Designing a minibinder against a TerB family protein from Caldithrix abyssi

The site on this TerB family tellurite resistance protein poses a problem of mixed chemistry. One helix displays aliphatic side chains beside lysine and arginine, while neighboring helices and loops mingle leucines with many carboxylates. A binder has to cover the nonpolar surface without stranding the charges around it.

Target sequence: MIDKLLKKVMHRLTQEESNPTAENLQIATAVLFLELAYADFELAPAEEEKIRKSLRAFFDMEDGDLDDLLLLAREKREQRDDIWLFTDTIKKSWPHATRVRVLEMLWQLVFADGHMDIQEEALMRKLTNLLGLSHGDMIMARRAANTTDI

Starting binder, a 92-residue helical design: PTPAEQFYGFAASIRRRGRRFPPEEREEMLGNADASDAFGRAIEAGEVTDPAIIAALEMLDGVLRLAPNDQMLRHRARIATMIVARTIRRKQ

Co-folded model of the target and the binder:
Amino acid sequence: MIDKLLKKVMHRLTQEESNPTAENLQIATAVLFLELAYADFELAPAEEEKIRKSLRAFFDMEDGDLDDLLLLAREKREQRDDIWLFTDTIKKSWPHATRVRVLEMLWQLVFADGHMDIQEEALMRKLTNLLGLSHGDMIMARRAANTTDI
Amino acid sequence: PTPAEQFYGFAASIRRRGRRFPPEEREEMLGNADASDAFGRAIEAGEVTDPAIIAALEMLDGVLRLAPNDQMLRHRARIATMIVARTIRRKQ
Repeated sequence: MIDKLLKKVMHRLTQEESNPTAENLQIATAVLFLELAYADFELAPAEEEKIRKSLRAFFDMEDGDLDDLLLLAREKREQRDDIWLFTDTIKKSWPHATRVRVLEMLWQLVFADGHMDIQEEALMRKLTNLLGLSHGDMIMARRAANTTDI
Repeated sequence: PTPAEQFYGFAASIRRRGRRFPPEEREEMLGNADASDAFGRAIEAGEVTDPAIIAALEMLDGVLRLAPNDQMLRHRARIATMIVARTIRRKQ
């Protein structure tokens, strides 16, 4: 019976499952990149490709797994009103040096469109704070990202 | 992506992520991937029969049972399930 089988599948989908920390970190990081990319309500193809390149290198992911990750990250971003859950996951799980590296990668994305607007700057300051990083950390990450782009 | 492309993408994801399973479970996952492809082809042909719907739902049940903690496969399964559910409503 189709209705009974559909109900069984839907029941499995509603069950909460324990998730590995590594997968949660991949999702959280992807969400931060998407949040920054959509700060001006536009996602250029070149910007998406830079997100893919950064995530591929950072997590050593195949393109197919990266497709899956971005599909899920877009859903998670749409379900949440507040970025805090994702930054808290990163803050609690990764050491300072890794969190600074994430911030550097986010700055690389900002520089990709050639202009930083007020919304992107405000978001970068918010993310720095939520990641438990100092203003000095933000400036150092910004400099590191800028020298790569030059 | 189109409804059919969602099932082709799901099949690819099942095959790629299924490599991590023991041989017996990996064989079942390969069967689930083939079933996902078959449902995608049924959508494109405009020939979604009741047996095709049952096979798709059995595939979804199998993937979710074998990979309960794989968030990426679960998300693809959620998308596929919504497409199947919409298809069922249209036939009713």

All structures and changes in binding described here are predictions, not measurements. Each variant was made from the working design, the best so far, and compared with it. Mutations always refer to the binder.

1. D61W, R65Y and D70H together were predicted to be strongly deleterious. In helix 3, D61 had formed salt bridges with target K8 and R12, while R65 lay against R12 despite their like charges. Loop residue D70 had sat near target E23, another like pair. The variant gave no reliable binding geometry. Trading a well-paired carboxylate for a bulky indole is a plausible cause, but the three mutations cannot be separated.

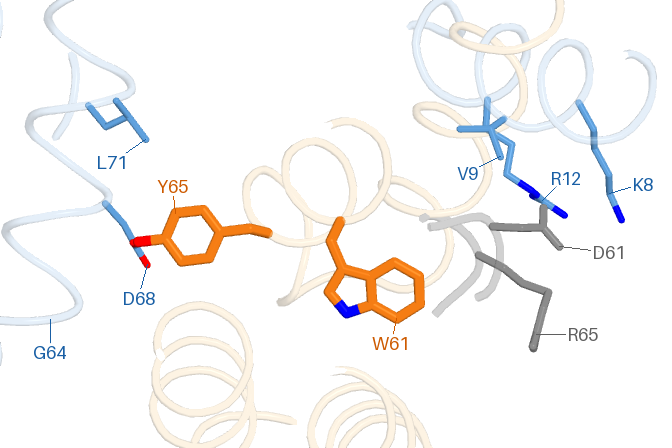
D61W and R65Y overlaid on the working design's pose near target K8 and R12, with old side chains gray, new ones orange and target residues blue. Only one of the repeated predictions is pictured each time, with dashes for its possible hydrogen bonds; the text follows the consensus of the predictions, so the two can differ.

2. S13K was computed to be unfavorable. The helix 1 serine had hydrogen-bonded to target D68, and lysine made salt bridges with both D65 and D68. However, binder R16 lost its bridge to D68, its packing on D65 and its hydrogen bond to the G64 backbone, gaining a bridge to E62 instead. The lysine probably competed with an arginine that already served this acidic patch well.

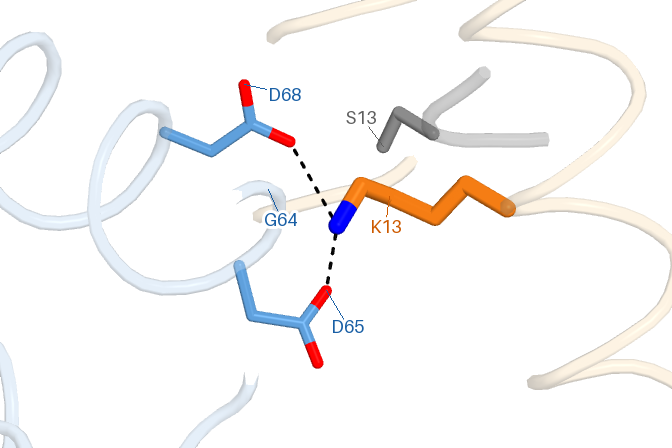
S13K with target G64, D65 and D68.

3. I79D was predicted to be severely deleterious. This helix 4 isoleucine had packed against target L71, and with aspartate the complex could not be modelled with confidence. A short carboxylate is costly to desolvate beside a leucine and is also a poor helix former, either of which could have contributed.

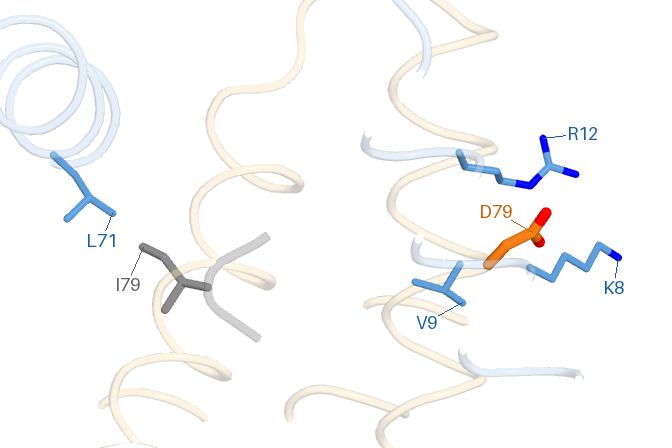
I79D overlaid on the working design's pose, with target K8, V9, R12 and L71.

4. R76N was computed to be unfavorable. From helix 4, arginine had paired with target D68 and rested against L71. Asparagine only grazed D68, and binder I79 also lost contact with L71. The shorter, neutral amide apparently could supply neither the charge nor the nonpolar reach.

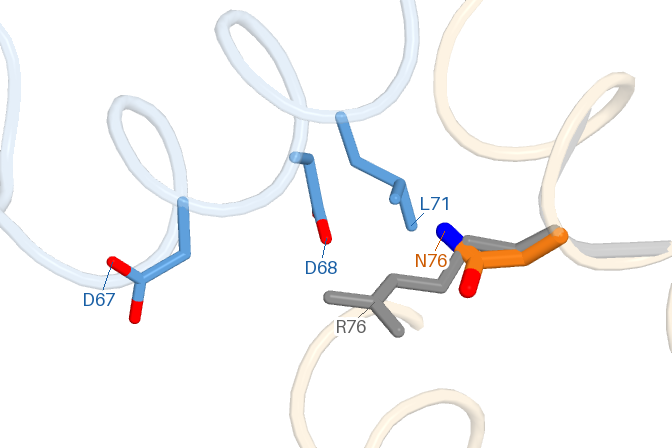
R76N with target D67, D68 and L71.

5. M82I was predicted to be neutral. Neither side chain at this helix 4 position made a lasting contact with the target, consistent with the tolerated exchange. The mutation was not kept.

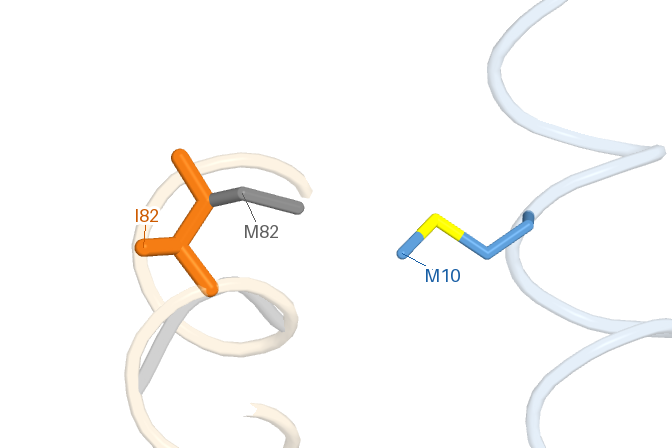
M82I with target M10.

6. For Q92Y, at the C terminus, the prediction was also neutral. Glutamine had brushed target D3, and tyrosine found no steady partner. Binder R19 lost its salt bridge to target E62 without evident cost, suggesting that this pair mattered little. The starting sequence remained the working design.

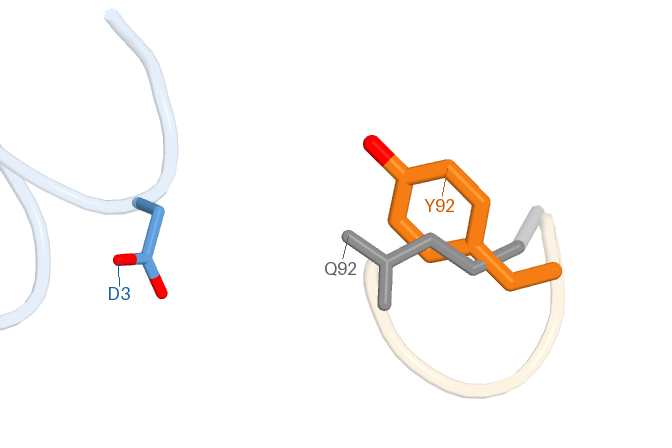
Q92Y with target D3.

7. E27R with N69H was computed to be favorable, and both were carried forward. Position 27, in helix 2, had no steady target contact before or after. In the loop preceding helix 4, N69 had only skimmed target E17, S18, P20 and E23, whereas histidine hydrogen-bonded to the S18 backbone. That bond may have secured the loop, although the charge reversal at 27 could also have helped against an acidic target.

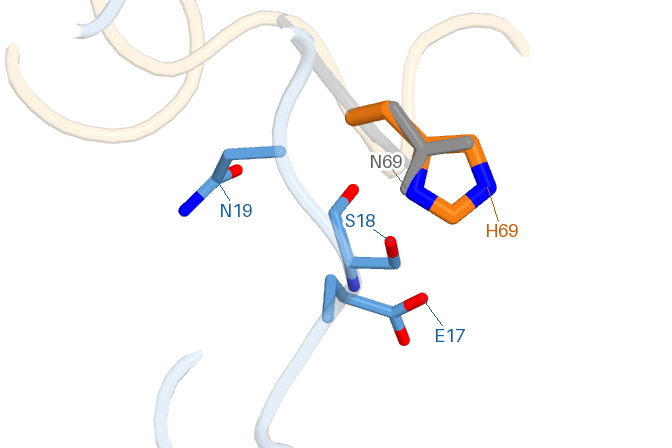
N69H with target E17, S18 and N19.

8. R17Y with L64M was predicted to be deleterious. In the working design, R17 of helix 1 bridged to target E23 and D65, but tyrosine held no steady contact, and neighboring R16 stopped packing on D65. In helix 3, methionine retained the leucine's contacts with target R12 and L13 and added V9. Binder L57 also reached V9, and M72 engaged E23. The lost charge pairing may have outweighed these gains, though neither mutation was tested alone.

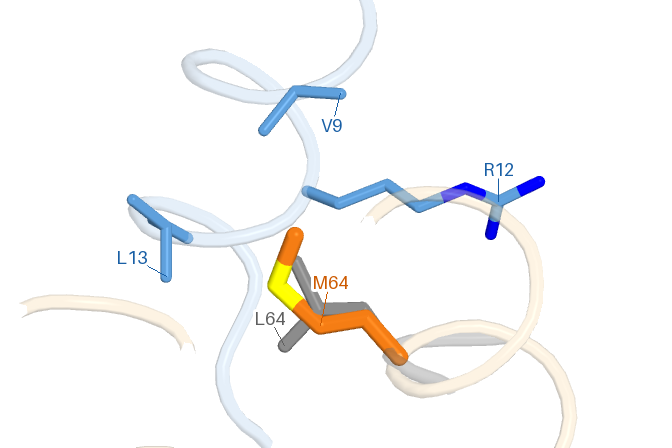
L64M with target V9, R12 and L13.

9. Q71P with H75F, both in helix 4, was predicted to be neutral and was not retained. Proline kept the glutamine's packing on target N19, E23 and I27 but gave up its hydrogen bonds to E23 and N24. Phenylalanine, like histidine, lay against target L71, L72 and E75. Binder R78 gained a salt bridge to E75, while R76 and I79 lost their packing on L71. Gains and losses may have cancelled.

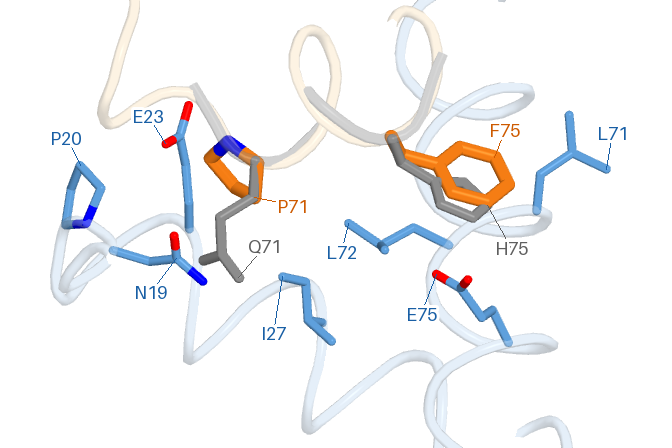
Q71P and H75F with target N19, E23, I27, L71, L72 and E75.

10. M59A was computed to be favorable and joined the working design. Neither residue at this helix 3 position steadily touched the target, so the contacts offer no explanation. Alanine's high helix propensity or altered packing within the binder might be responsible.

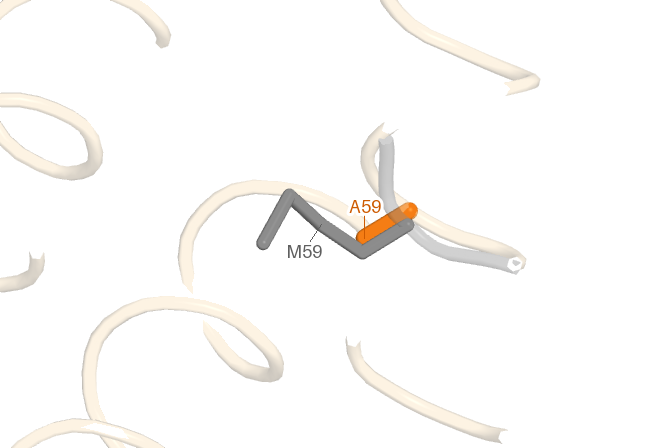
M59A, with no target residue close enough to be drawn.

11. The combination of F7L, F21M and R89E was predicted to be beneficial, and all three were adopted. They lie in helix 1, the following loop and helix 4, respectively, and none made steady target contact in either form. Elsewhere, binder R17 exchanged target E23 for D68, and R20 gained salt bridges to E62 and D65. The mutations may have settled helix 1 against the acidic patch, but no single one can be credited.

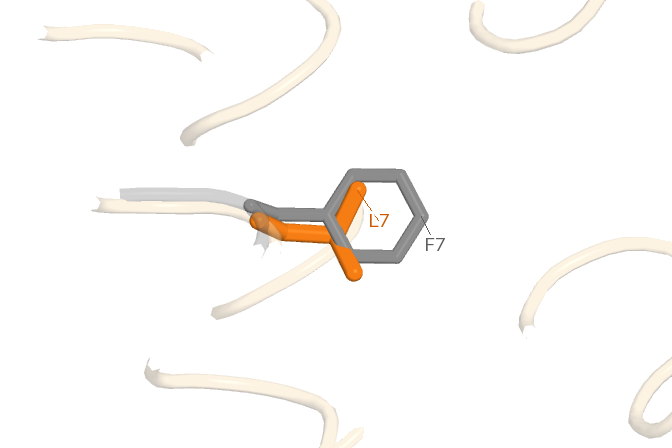
F7L, with no target residue near enough to be shown.

12. R16N, L60F and Q71R together were computed to be highly unfavorable. Asparagine at 16 still touched target G64 and hydrogen-bonded to D65, but the salt bridges to D65 and D68 were gone. In helix 3, phenylalanine scarcely reached target V9, on which L60 had packed. Arginine at 71 lost the hydrogen bonds to target N19 and E23 and approached the like charge of K76. Binder H69 and M72 also released S18 and E23. A restored bridge from R19 to target E62 evidently did not offset such widespread losses.

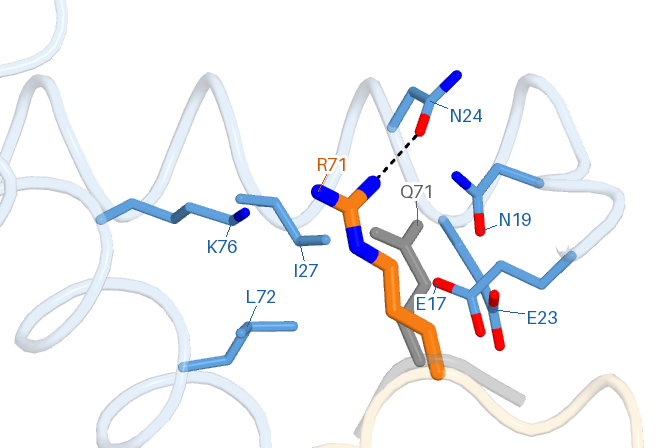
Q71R with target E17, N19, E23, N24, I27 and K76.

13. R65K with I79E was predicted to be deleterious. Lysine kept the like-charge contact with target R12, and glutamate still packed on L71, so the contacts alone do not explain the result. Given I79D, an acid beside that leucine is the likelier liability, perhaps softened here by glutamate's longer chain.

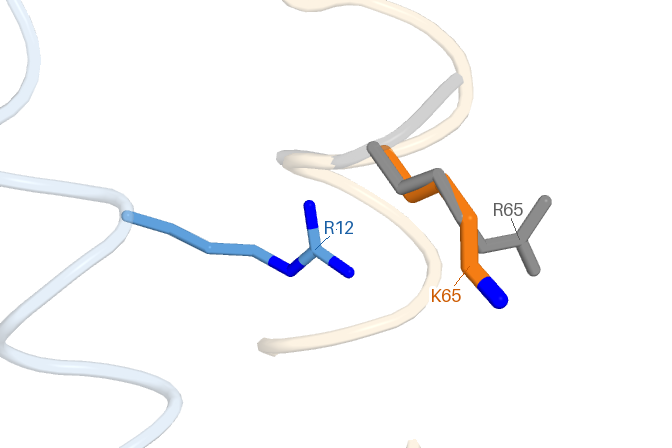
R65K with target R12.

14. The conservative pair D61E and R76K was computed to be unfavorable. Glutamate still packed on target K8 and R12 but formed a salt bridge only with R12. Lysine preserved the arginine's contacts with target D68 and L71. Binder I79 slipped off L71, while L57 gained V9. Preserving charge was not enough, suggesting that side-chain geometry mattered at one or both positions.

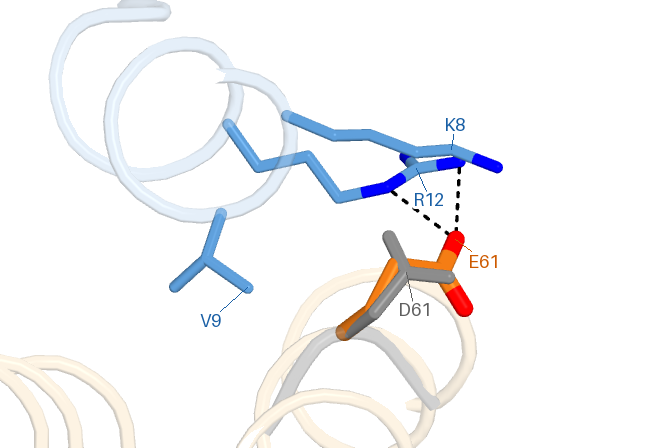
D61E with target K8, V9 and R12.

15. L64Y with R78I was predicted to be strongly deleterious. L64 had packed on target R12 and L13, and R78, in helix 4, on the same L13. No dependable complex emerged. Tyrosine may have crowded this spot, or the branched isoleucine may have failed to replace arginine's long, flexible stem.

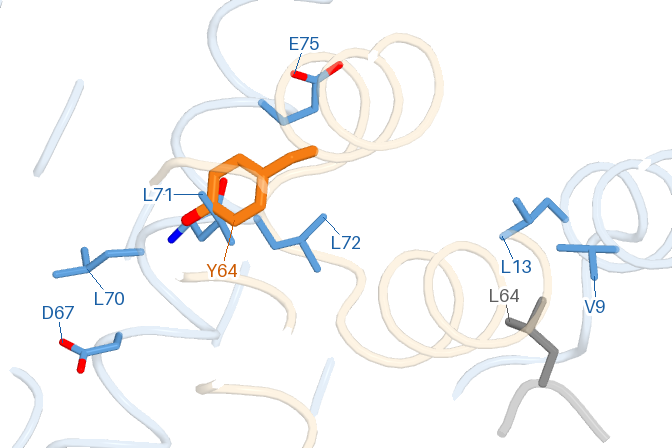
L64Y overlaid on the working design's pose, with target V9, L13, L71 and L72.

The best design overall was variant 11, carrying F7L, F21M, E27R, M59A, N69H and R89E. It had a confidently modelled interface and was predicted to bind far better than the starting design.

Final sequence: PTPAEQLYGFAASIRRRGRRMPPEERREMLGNADASDAFGRAIEAGEVTDPAIIAALEALDGVLRLAPHDQMLRHRARIATMIVARTIERKQ

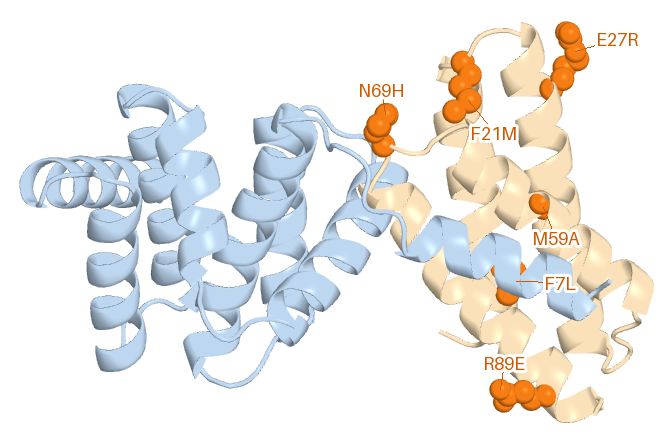
The final complex, with the target pale blue, the binder pale orange and side chains that differ from the start as orange spheres.

The predictions favor a binder that covers the target's first helix, from I2 to L13, with largely aliphatic side chains, here I53, I54, L57, L60, L64, T81, A85 and I88. They favor aspartate at binder position 61 to meet target K8 and R12, and arginines at 16, 17, 20 and 76 for the acidic patch of target E62, D65 and D68, with a small serine at 13. Beside target L71 they favor a nonpolar residue at 79, and at the target S18 loop a hydrogen-bonding one such as H69.

They argue against acids at 79, lysine at 13 and a short neutral residue at 76. Aromatics at 60, 61 and 64 are also suspect, though tested only in combination. Five of the six retained mutations lay outside the steady contacts, so the predictions favor preserving the central interface while refining its edge and the scaffold behind it.